User: The target is a DUF2577 domain-containing protein from Peptostreptococcaceae, and the binder is a nanobody.
Target sequence: MKDNNPMLELAALIEGLIKDAKEEEVFLGEVKSGYPNLKIKFKDIILEKENLLISSLVKDRLDKKPMYKNDYKYEIKTGDTVVMLARGDKFVIIDKVVSI
Starting nanobody sequence: EVQLLESGGGLVQAGDSLRLSCAASGRTLSILAMGWFRQAPGKEREFVAAINIYSRSTYYADSVKGRFTISRDNAKNTVYLQMNSLKPEDTAIYYCAASSKGPLSRAPRPSFYDYWGQGTQVTVSS

Predicted structure:
């Protein structure tokens, strides 16, 4: 049954969005094995290839060869922290995070 | 060392609704997915529904699509099975199960699950 009060309908929608926003949406993981054989500790679980995706931009950075021997190389290695989103059957690695 | 405790089973009439709950305790940080199976007398255990507790992605058996809804609480320790438009063929012991594995494409397989509850009886009379 539909209420005829659009402010009540709007209030219910807003309440639902606030409730959803309180849930954890972004997750951190600790790298236990670096790219390309990624293993990510997340809570009490080791996430492996079948649990993981990475963004194409991150993958391109990981696969890019340095022009000069001492040039910076983007890596994801043991001890790094990664930020992830949970989508479908996968955790999607968005990037690693570092101290500034 | 995860314990699963089902509740909410009982005797209802065809067309009624019933809500099952499954509370996980112990080392719950090892869980990525939870689901429900059922077993009628003389039949094999049958997959019903599963949820990835972080993404909320769900997967249903064809026999229950549109009638049953799996969900979970904000703390990710309890899952629910809302069963609407119940039929006598839904009569079974319903088992909660939990898995440390993420791919729900494997959720219909009992071997996907590491932990199982004791079951709760659902009886639907005509």
């Amino acid at each position: 049954m539909k209420d005829n009060n659009p402010m009540l309908e709007l209030a219910a929608l807003i309440e639902g969005l606030i409730k959803d926003a309180k849930e954890e949406e972004v997750f951190l993981g600790e790298v236990k094995s670096g790219y390309p054989n990624l293993k990510i500790k997340f809570k009490d679980i080791i996430l492996e290839k079948e649990n993981l995706l990475i963004s194409s931009l991150v993958k391109d950075r990981l696969d890019k060869k340095p022009m000069y021997k001492n040039d910076y190389k983007y890596e994801i290695k043991t001890g790094d922290t990664v930020v992830m989103l949970a989508r479908g059957d996968k955790f999607v690695i968005i990037d690693k995070v570092v101290s500034i | 060392e995860v314990q699963l405790l089902e509740s909410g089973g009982g005797l209802v009439q065809a067309g009624d609704s019933l809500r099952l709950s499954c509370a996980a305790s112990g080392r719950t940080l090892s869980i990525l997915a939870m689901g429900w199976f059922r077993q009628a007398p003389g039949k094999e255990r049958e997959f019903v529904a599963a949820i990835n507790i972080y993404s909320r992605s769900t997967y249903y058996a064809d026999s229950v699509k549109g009638r049953f809804t799996i969900s979970r609480d904000n703390a990710k320790n309890t899952v629910y099975l809302q069963m609407n438009s119940l039929k006598p063929e839904d009569t079974a012991i319903y088992y909660c199960a939990a898995s440390s594995k993420g791919p729900l494409s494997r959720a219909p397989r009992p071997s996907f699950y590491d932990y199982w509850g004791q079951g709760t009886q659902v009886t639907v009379s005509s």
Every structure and outcome we discuss comes from a structure prediction model, and no assay has measured any of it. Against the starting design, is Leu29→Asp with Gly102→Met harmful or helpful to the complex with the target?

Expert: Helpful, by prediction, so both substitutions carry forward. In CDR1, Leu29 lies against the target's Lys43 and Asp44 and shares a backbone-backbone hydrogen bond with Asp44. Asp29 keeps all that and adds a salt bridge with Lys43, probably outweighing its closeness to the like-charged Asp44. In CDR3, Gly102 makes only slight contact, while Met102 rests on the target's Asp89 and Phe91. Arg106 loses its salt bridge with the target's Glu50. The two gains can't be ranked.

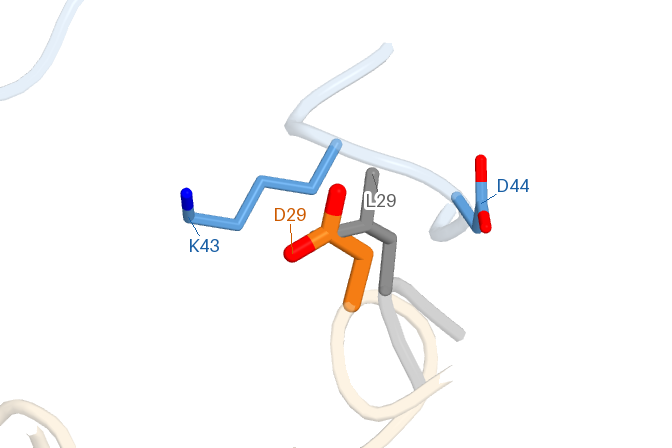
Leu29→Asp beside target residues Lys43 and Asp44, with the old side chain gray, the new one orange and the target blue. The close-ups each come from a single predicted structure, whose polar contacts are dashed; the text goes by what most predictions agree on, which may be fewer bonds.

User: From that lead, is Asp29→Trp with Ser57→Leu an upgrade?

Expert: No, a large predicted downgrade; the current lead stays. Asp29 holds Lys43 and Asp44 as just described, and Ser57, in CDR2, sits against the target's Gly88. The model finds no reliable placement for this variant, so its new contacts can't be read. Trp29 may simply be too bulky there, but Leu57 could share the blame.

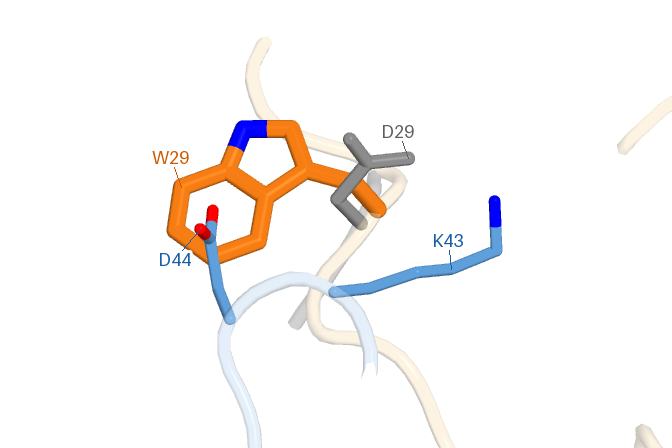
Asp29→Trp near target residues Lys43 and Asp44, with the variant laid onto the earlier design's pose.

User: Is binding to the target preserved, improved, or reduced following Tyr54→His and Ser55→Thr?

Expert: Reduced, and by a wide margin in the predictions, so neither is kept. Tyr54, in CDR2, covers the target's Phe27, Phe42, Lys43 and Phe91. Its neighbor Ser55 touches Ala86, Arg87 and Gly88, and its side chain hydrogen-bonds to the backbone of Gly88. The variant's pose is too uncertain to show what replaces these. His54 is smaller and more polar than Tyr, which probably suits a phenylalanine-rich surface less well.

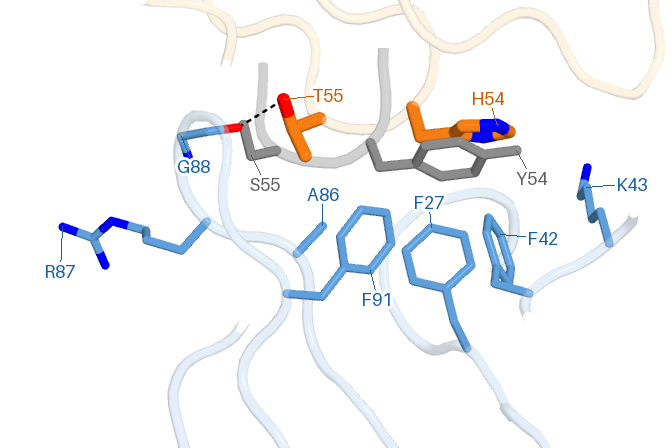
Tyr54→His and Ser55→Thr, with target residues Phe27, Phe42, Lys43, Ala86, Arg87, Gly88 and Phe91.

User: Can I order Tyr54→Ile with Ser57→Leu without worrying about losing binding?

Expert: No, binding likely drops, and far, so the lead is unchanged. Tyr54 spans three target phenylalanines and Lys43, while Ser57 meets Gly88. Once more the model can't settle the complex. Ile54 is greasy but lacks an aromatic ring, a possible weakness beside those phenylalanines. Leu57 changes at the same time, so the cause stays open.

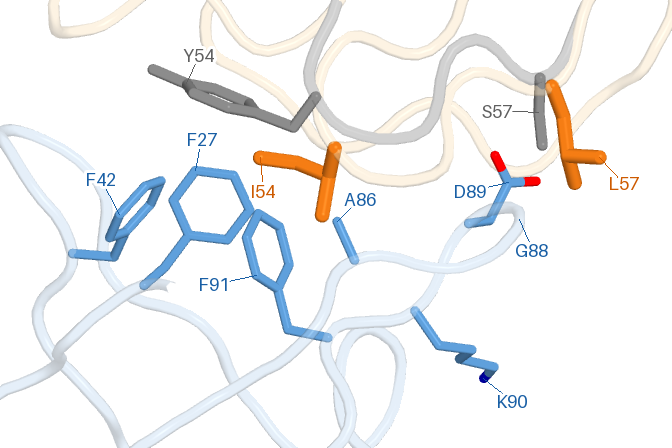
Tyr54→Ile and Ser57→Leu laid onto the earlier design's pose, near target residues Phe27, Phe42, Ala86, Gly88 and Phe91.

User: Is Leu32→Arg with Tyr54→Asp harmful or helpful to the complex with the target?

Expert: Harmful, with a large predicted loss; the lead stands. Leu32, in CDR1, rests on the target's Ile45 and Phe91, close to the patch Tyr54 covers. Both substitutions put charge where the target offers mostly nonpolar side chains, a likely reason the modelled interface is no longer dependable.

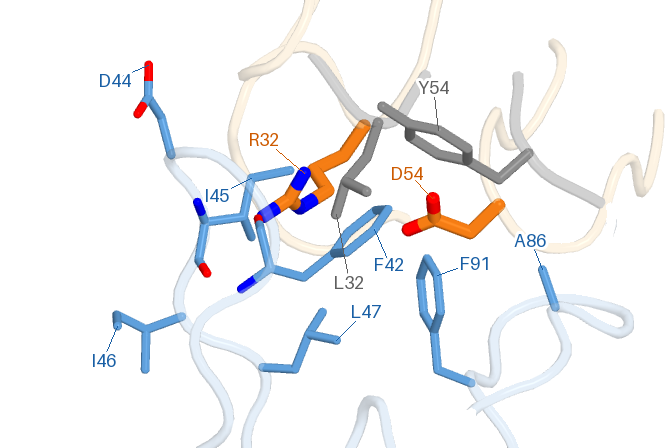
Leu32→Arg and Tyr54→Asp laid onto the earlier design's pose, near target residues Phe42, Ile45, Leu47 and Phe91.

User: Is the triple substitution Asp29→Trp, Arg56→Gln and Ser105→Glu an upgrade?

Expert: No, a steep downgrade in the predictions, and the lead doesn't change. Asp29 pairs with the target's Lys43, Arg56 in CDR2 forms a salt bridge with its Glu23, and Ser105 in CDR3 makes slight contact with Asp89. No trustworthy pose emerges for the variant. Uncharged Gln56 cannot keep the salt bridge, and Glu105 brings negative charge toward Asp89; either could add to any trouble from bulky Trp29.

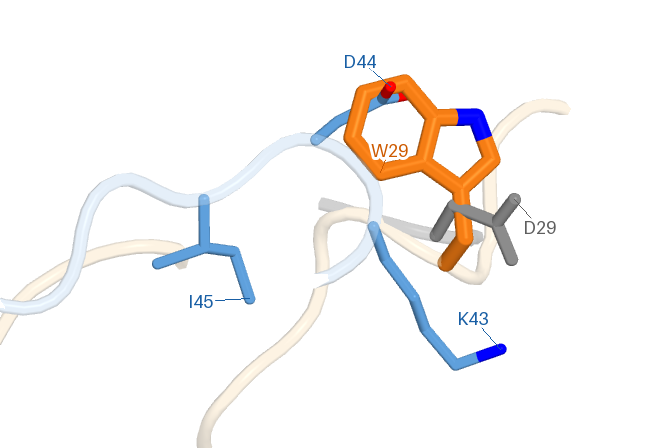
Asp29→Trp laid onto the earlier design's pose, near target residues Lys43, Asp44 and Ile45.

User: Is binding to the target preserved, improved, or reduced following Ile31→Tyr and Ser55→Asp?

Expert: Reduced, again by a large predicted margin, so the lead remains. Ile31, in CDR1, only grazes the target's Ile45, whereas Ser55 is well engaged with Ala86, Arg87 and Gly88. The variant's own contacts are unresolved. Asp55 might have been expected to like nearby Arg87, so simple charge matching doesn't explain the result.

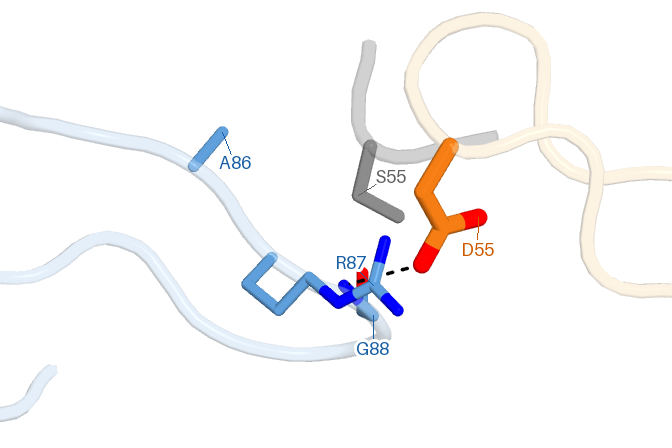
Ser55→Asp near target residues Ala86, Arg87 and Gly88.

User: Can I order Asp29→Glu, Ile31→Glu and Asn52→Asp together without worrying about losing binding?

Expert: No, binding likely drops sharply, and the lead is kept. Asp29 bonds with Lys43, Ile31 lightly meets Ile45, and the side chain of Asn52, in CDR2, hydrogen-bonds to the backbone of the target's Gly88. The model has no dependable arrangement for the variant. Glu31 would set a charge near nonpolar Ile45, a plausible problem, but the three changes can't be separated.

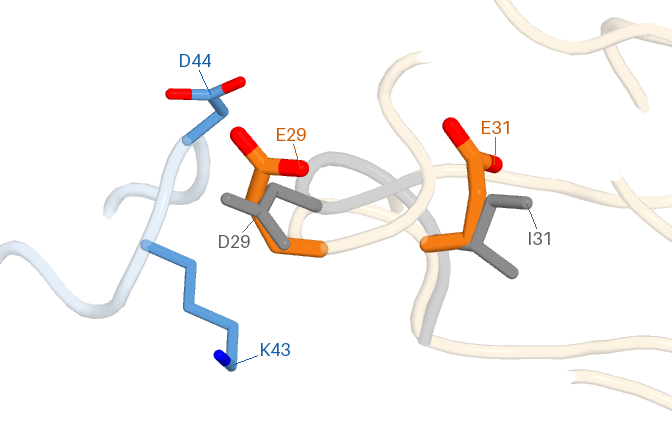
Asp29→Glu and Ile31→Glu laid onto the earlier design's pose, near target residues Lys43 and Asp44.

User: Is Asn52→Leu with Met102→Gly harmful or helpful to the complex with the target?

Expert: Helpful, by prediction; both carry forward, returning position 102 to its starting Gly. Leu52 gives up Asn52's hydrogen bond to Gly88 and rests on the target's Asp89. Met102's contacts with Asp89 and Phe91 go, but the backbone of Gly102 now hydrogen-bonds to Asn51, as does that of Leu104. Pro103 meets Glu50 and Ser30 meets Asp44, while Asp29 is left with only slight contact. The new backbone bonds may repay what is lost.

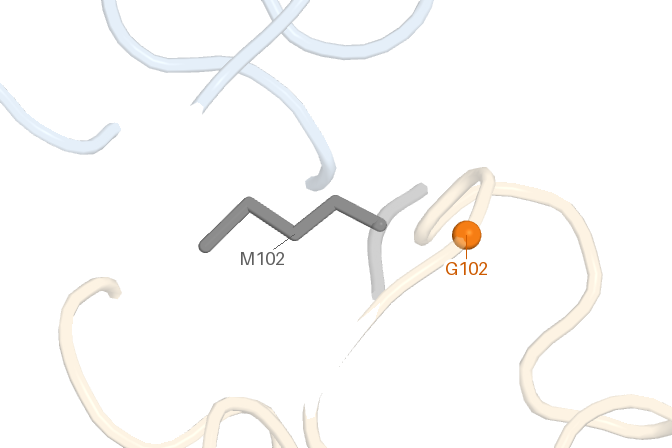
Met102→Gly, with the old binder laid onto the new pose and no target residue close enough to be drawn.

User: From this new lead, is Arg56→Lys with Ser57→Leu an upgrade?

Expert: No, a large downgrade is predicted, so the lead holds. Arg56 now forms its salt bridge with the target's Glu25, and Ser57 still sits against Gly88. The variant's placement is too doubtful to interpret. Lys56 keeps the positive charge, so charge loss isn't the explanation; the larger, nonpolar Leu57 is a possible one.

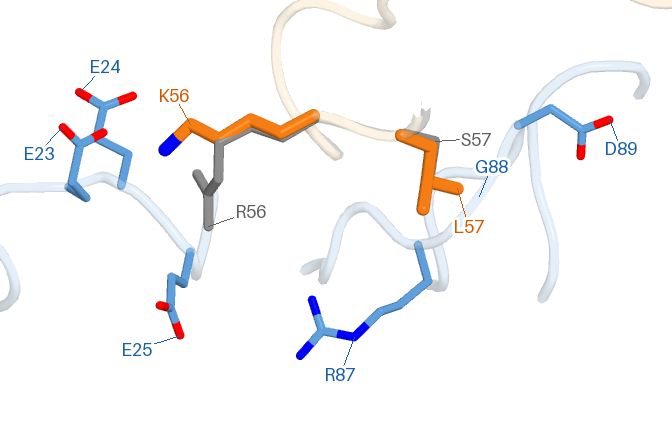
Arg56→Lys and Ser57→Leu laid onto the earlier design's pose, near target residues Glu23, Glu25, Gly88 and Asp89.

User: Is binding to the target preserved, improved, or reduced following Asp29→Ala and Pro103→Tyr?

Expert: Reduced, and heavily, according to the model; the lead stays put. Asp29 has only light contact with Lys43, Asp44 and Ile45, and Pro103, in CDR3, lies against Glu50. What Ala29 and Tyr103 do instead is not resolved, and the modest contacts lost don't account for so big a drop.

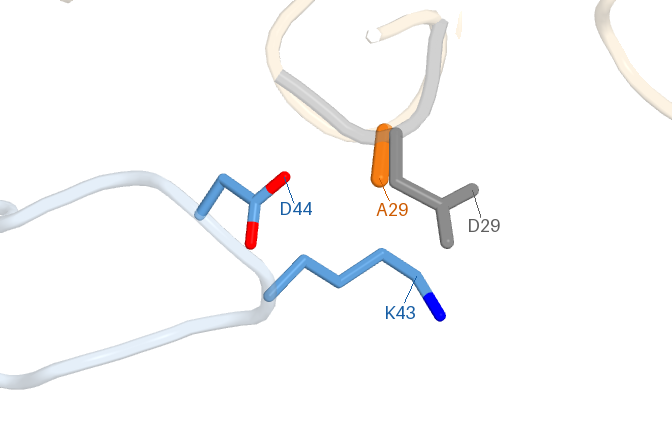
Asp29→Ala near target residues Lys43 and Asp44.

User: Can I order Leu52→Ile with Pro103→Ser without worrying about losing binding?

Expert: No, binding likely falls far, and the lead is retained. Ile52 keeps Leu52's contact with Asp89 and adds Gly88. Ser103, however, loses Glu50 and only brushes Asp89, while Leu104 loses its contact and backbone hydrogen bond with Asn51. Asp29 regains Lys43 and Asp44, and Asn74 reaches Glu23, but Ser30 leaves Asp44. The weaker CDR3 hold on Glu50 and Asn51 is the likeliest reason.

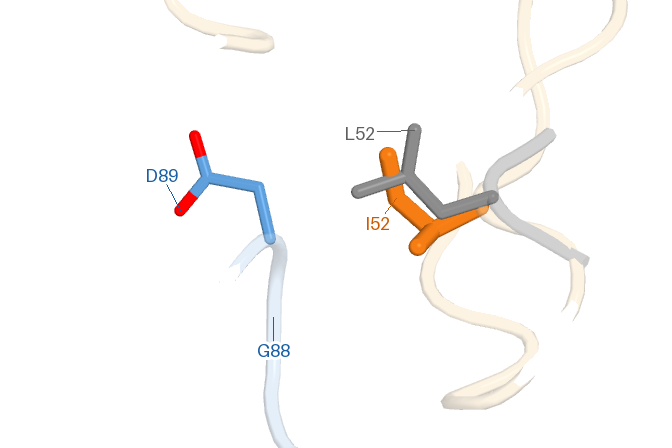
Leu52→Ile near target residues Gly88 and Asp89.

User: Is Tyr54→Phe with Ser57→Tyr harmful or helpful to the complex with the target?

Expert: Neither; it is predicted to be roughly neutral, and the lead stays as it is. Phe54 touches the same target residues as Tyr54: Phe27, Phe42, Lys43, Ile45 and Phe91. Tyr57 keeps Ser57's contact with Gly88, though Leu104 lets go of Phe91. The aromatic ring at 54 seems to matter more than its hydroxyl.

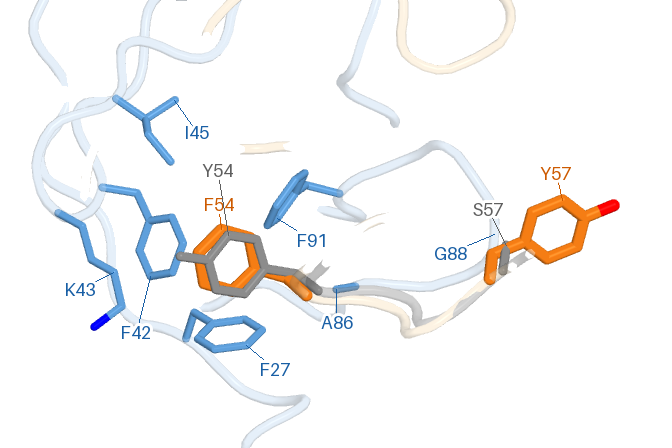
Tyr54→Phe and Ser57→Tyr, with target residues Phe27, Phe42, Lys43, Ile45, Gly88 and Phe91.

User: Is Tyr54→Trp with Ser55→Leu an upgrade?

Expert: No, a severe predicted downgrade, so the lead is untouched. Trp54 keeps the three phenylalanines and Lys43 but loses Ile45. Leu55 shifts to Ala86, Asp89, Lys90 and Phe91, dropping Ser55's hydrogen bond to Gly88. Ser30 and Leu104 also lose contacts. Nonpolar Leu55 cannot replace that hydrogen bond, which probably contributes.

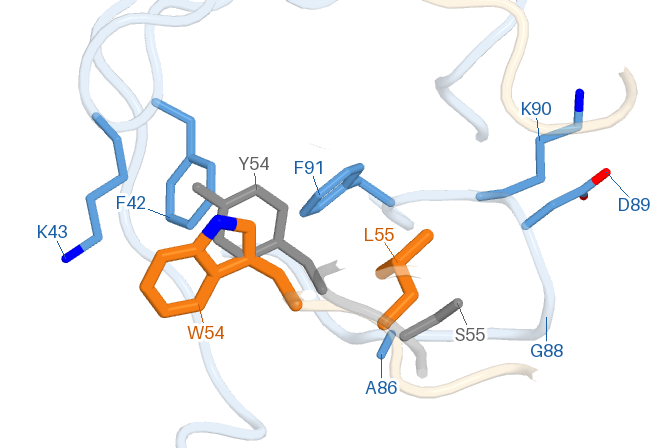
Tyr54→Trp and Ser55→Leu, with target residues Phe42, Lys43, Ala86, Gly88, Asp89 and Phe91.

User: Is binding to the target preserved, improved, or reduced following Ser30→Arg, Ser55→Thr and Ser100→Asp?

Expert: Reduced, plainly though not drastically, in the predictions; none is kept. Arg30 still meets the target's Asp44, and Thr55 preserves all of Ser55's contacts, including the hydrogen bond to Gly88. In CDR3, Ser100's slight touch on Ile45 disappears with Asp100, and Leu104 loses Phe91. These small losses don't fully explain the decline.

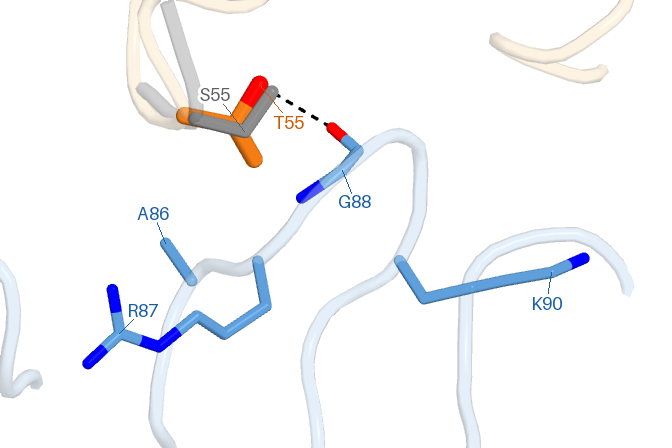
Ser55→Thr near target residues Ala86, Arg87, Gly88 and Lys90.

User: Can I order Asp29→Leu, Ile53→Trp and Pro110→Glu without worrying about losing binding?

Expert: Yes, binding should hold steady by prediction, but without a gain, so the lead is not replaced. Leu29 settles against Lys43 and Asp44 and restores the backbone-backbone hydrogen bond with Asp44, where Asp29 had only slight contact. Positions 53 in CDR2 and 110 in CDR3 have no steady target contact before or after. Asn74 gains contact with Glu23. Why the better contacts bring no overall gain is unclear.

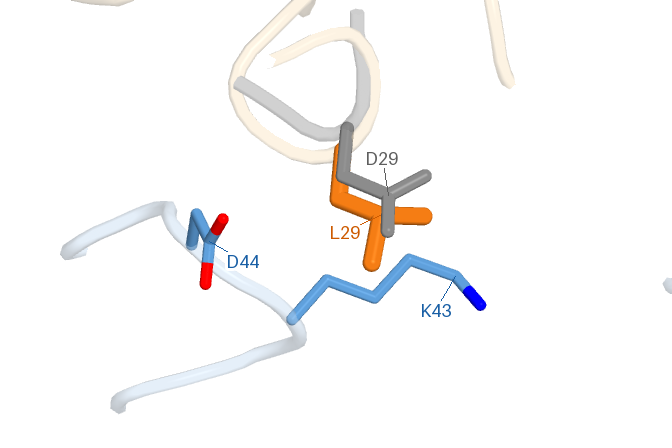
Asp29→Leu near target residues Lys43 and Asp44.

User: Is Asp29→Leu with Ile53→Trp and Arg56→Lys harmful or helpful to the complex with the target?

Expert: Helpful, by prediction, and all three carry forward; position 29 is again the starting Leu. Leu29 regains its contacts and backbone bond at Asp44, and Trp53 still lacks steady target contact. Lys56 forms a salt bridge with Glu23 in place of Arg56's with Glu25. Arg72, in the framework, also bridges to Glu23, and Arg27 rests on Asp44. Extra positive charge around Glu23 may help, but the three substitutions aren't isolated.

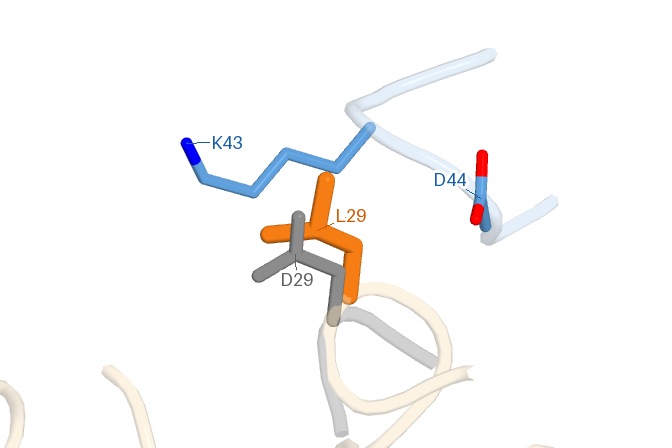
Asp29→Leu near target residues Lys43 and Asp44, in the variant that also carries Ile53→Trp and Arg56→Lys.

User: From this lead, is Leu29→Ile with Ser55→Asn an upgrade?

Expert: No, a large predicted downgrade, and the lead stays. Leu29 holds Lys43 and Asp44, and Ser55 holds Ala86, Arg87 and Gly88. The model can't place the variant securely. Ile is as nonpolar as Leu, and Asn can still hydrogen-bond, so basic chemistry doesn't explain the fall.

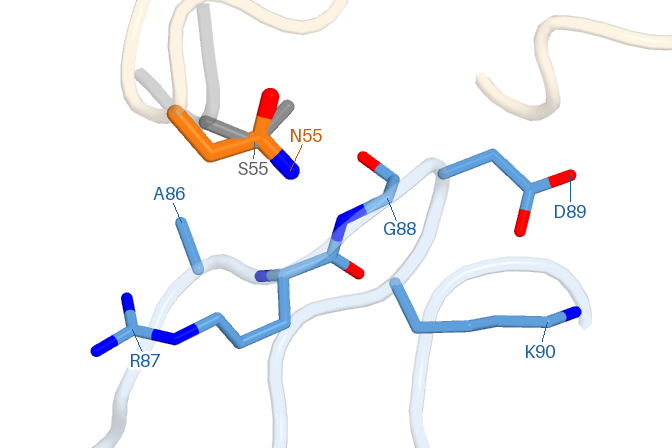
Ser55→Asn laid onto the earlier design's pose, near target residues Ala86, Arg87, Gly88 and Asp89.

User: Which design is the overall best, and how does it compare with the start?

Expert: It is the lead from the Asp29→Leu, Ile53→Trp, Arg56→Lys variant, predicted to be far better than the start, with an interface modelled at moderate confidence. Its net changes are Asn52→Leu, Ile53→Trp and Arg56→Lys.
Final nanobody sequence: EVQLLESGGGLVQAGDSLRLSCAASGRTLSILAMGWFRQAPGKEREFVAAILWYSKSTYYADSVKGRFTISRDNAKNTVYLQMNSLKPEDTAIYYCAASSKGPLSRAPRPSFYDYWGQGTQVTVSS

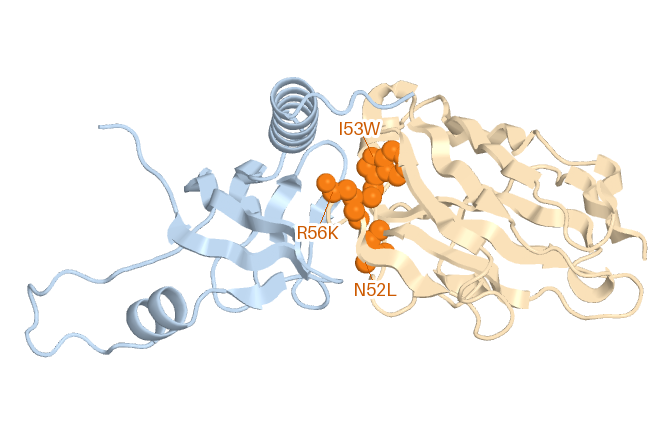
The whole final complex, with the target pale blue, the binder pale orange and the side chains that differ from the start as orange spheres.

User: So what does this target want from a binder?

Expert: The predictions favor an aromatic residue at 54, set among the target's Phe27, Phe42 and Phe91. Tyr and Phe both serve; His, Ile, Asp and Trp all appear in losing variants, each with a partner. Nearby, nonpolar Leu32 suits Ile45 and Phe91, and Arg32 is best avoided.

Keep Ser55, which hydrogen-bonds to the backbone of Gly88. Thr, Asp, Leu and Asn all come with losses, though never alone, and Thr keeps the contacts. At 57, Ser and Tyr look acceptable; Leu falls far each time, always beside another change.

Match the target's acidic residues with positive charge: Arg27 at Asp44, and Lys56 and Arg72 at Glu23. Arg56 also works, whereas uncharged Gln56 sits in a losing variant. At 29, Leu or Asp can serve, but Trp, Glu, Ala and Ile are all found in poor combinations.

In CDR3, favor Pro103 against Glu50, with the backbones of Gly102 and Leu104 bonded to Asn51. Leu52 adds contact with Asp89. Trp53 belongs to the best design without steadily touching the target, so its own value remains unknown.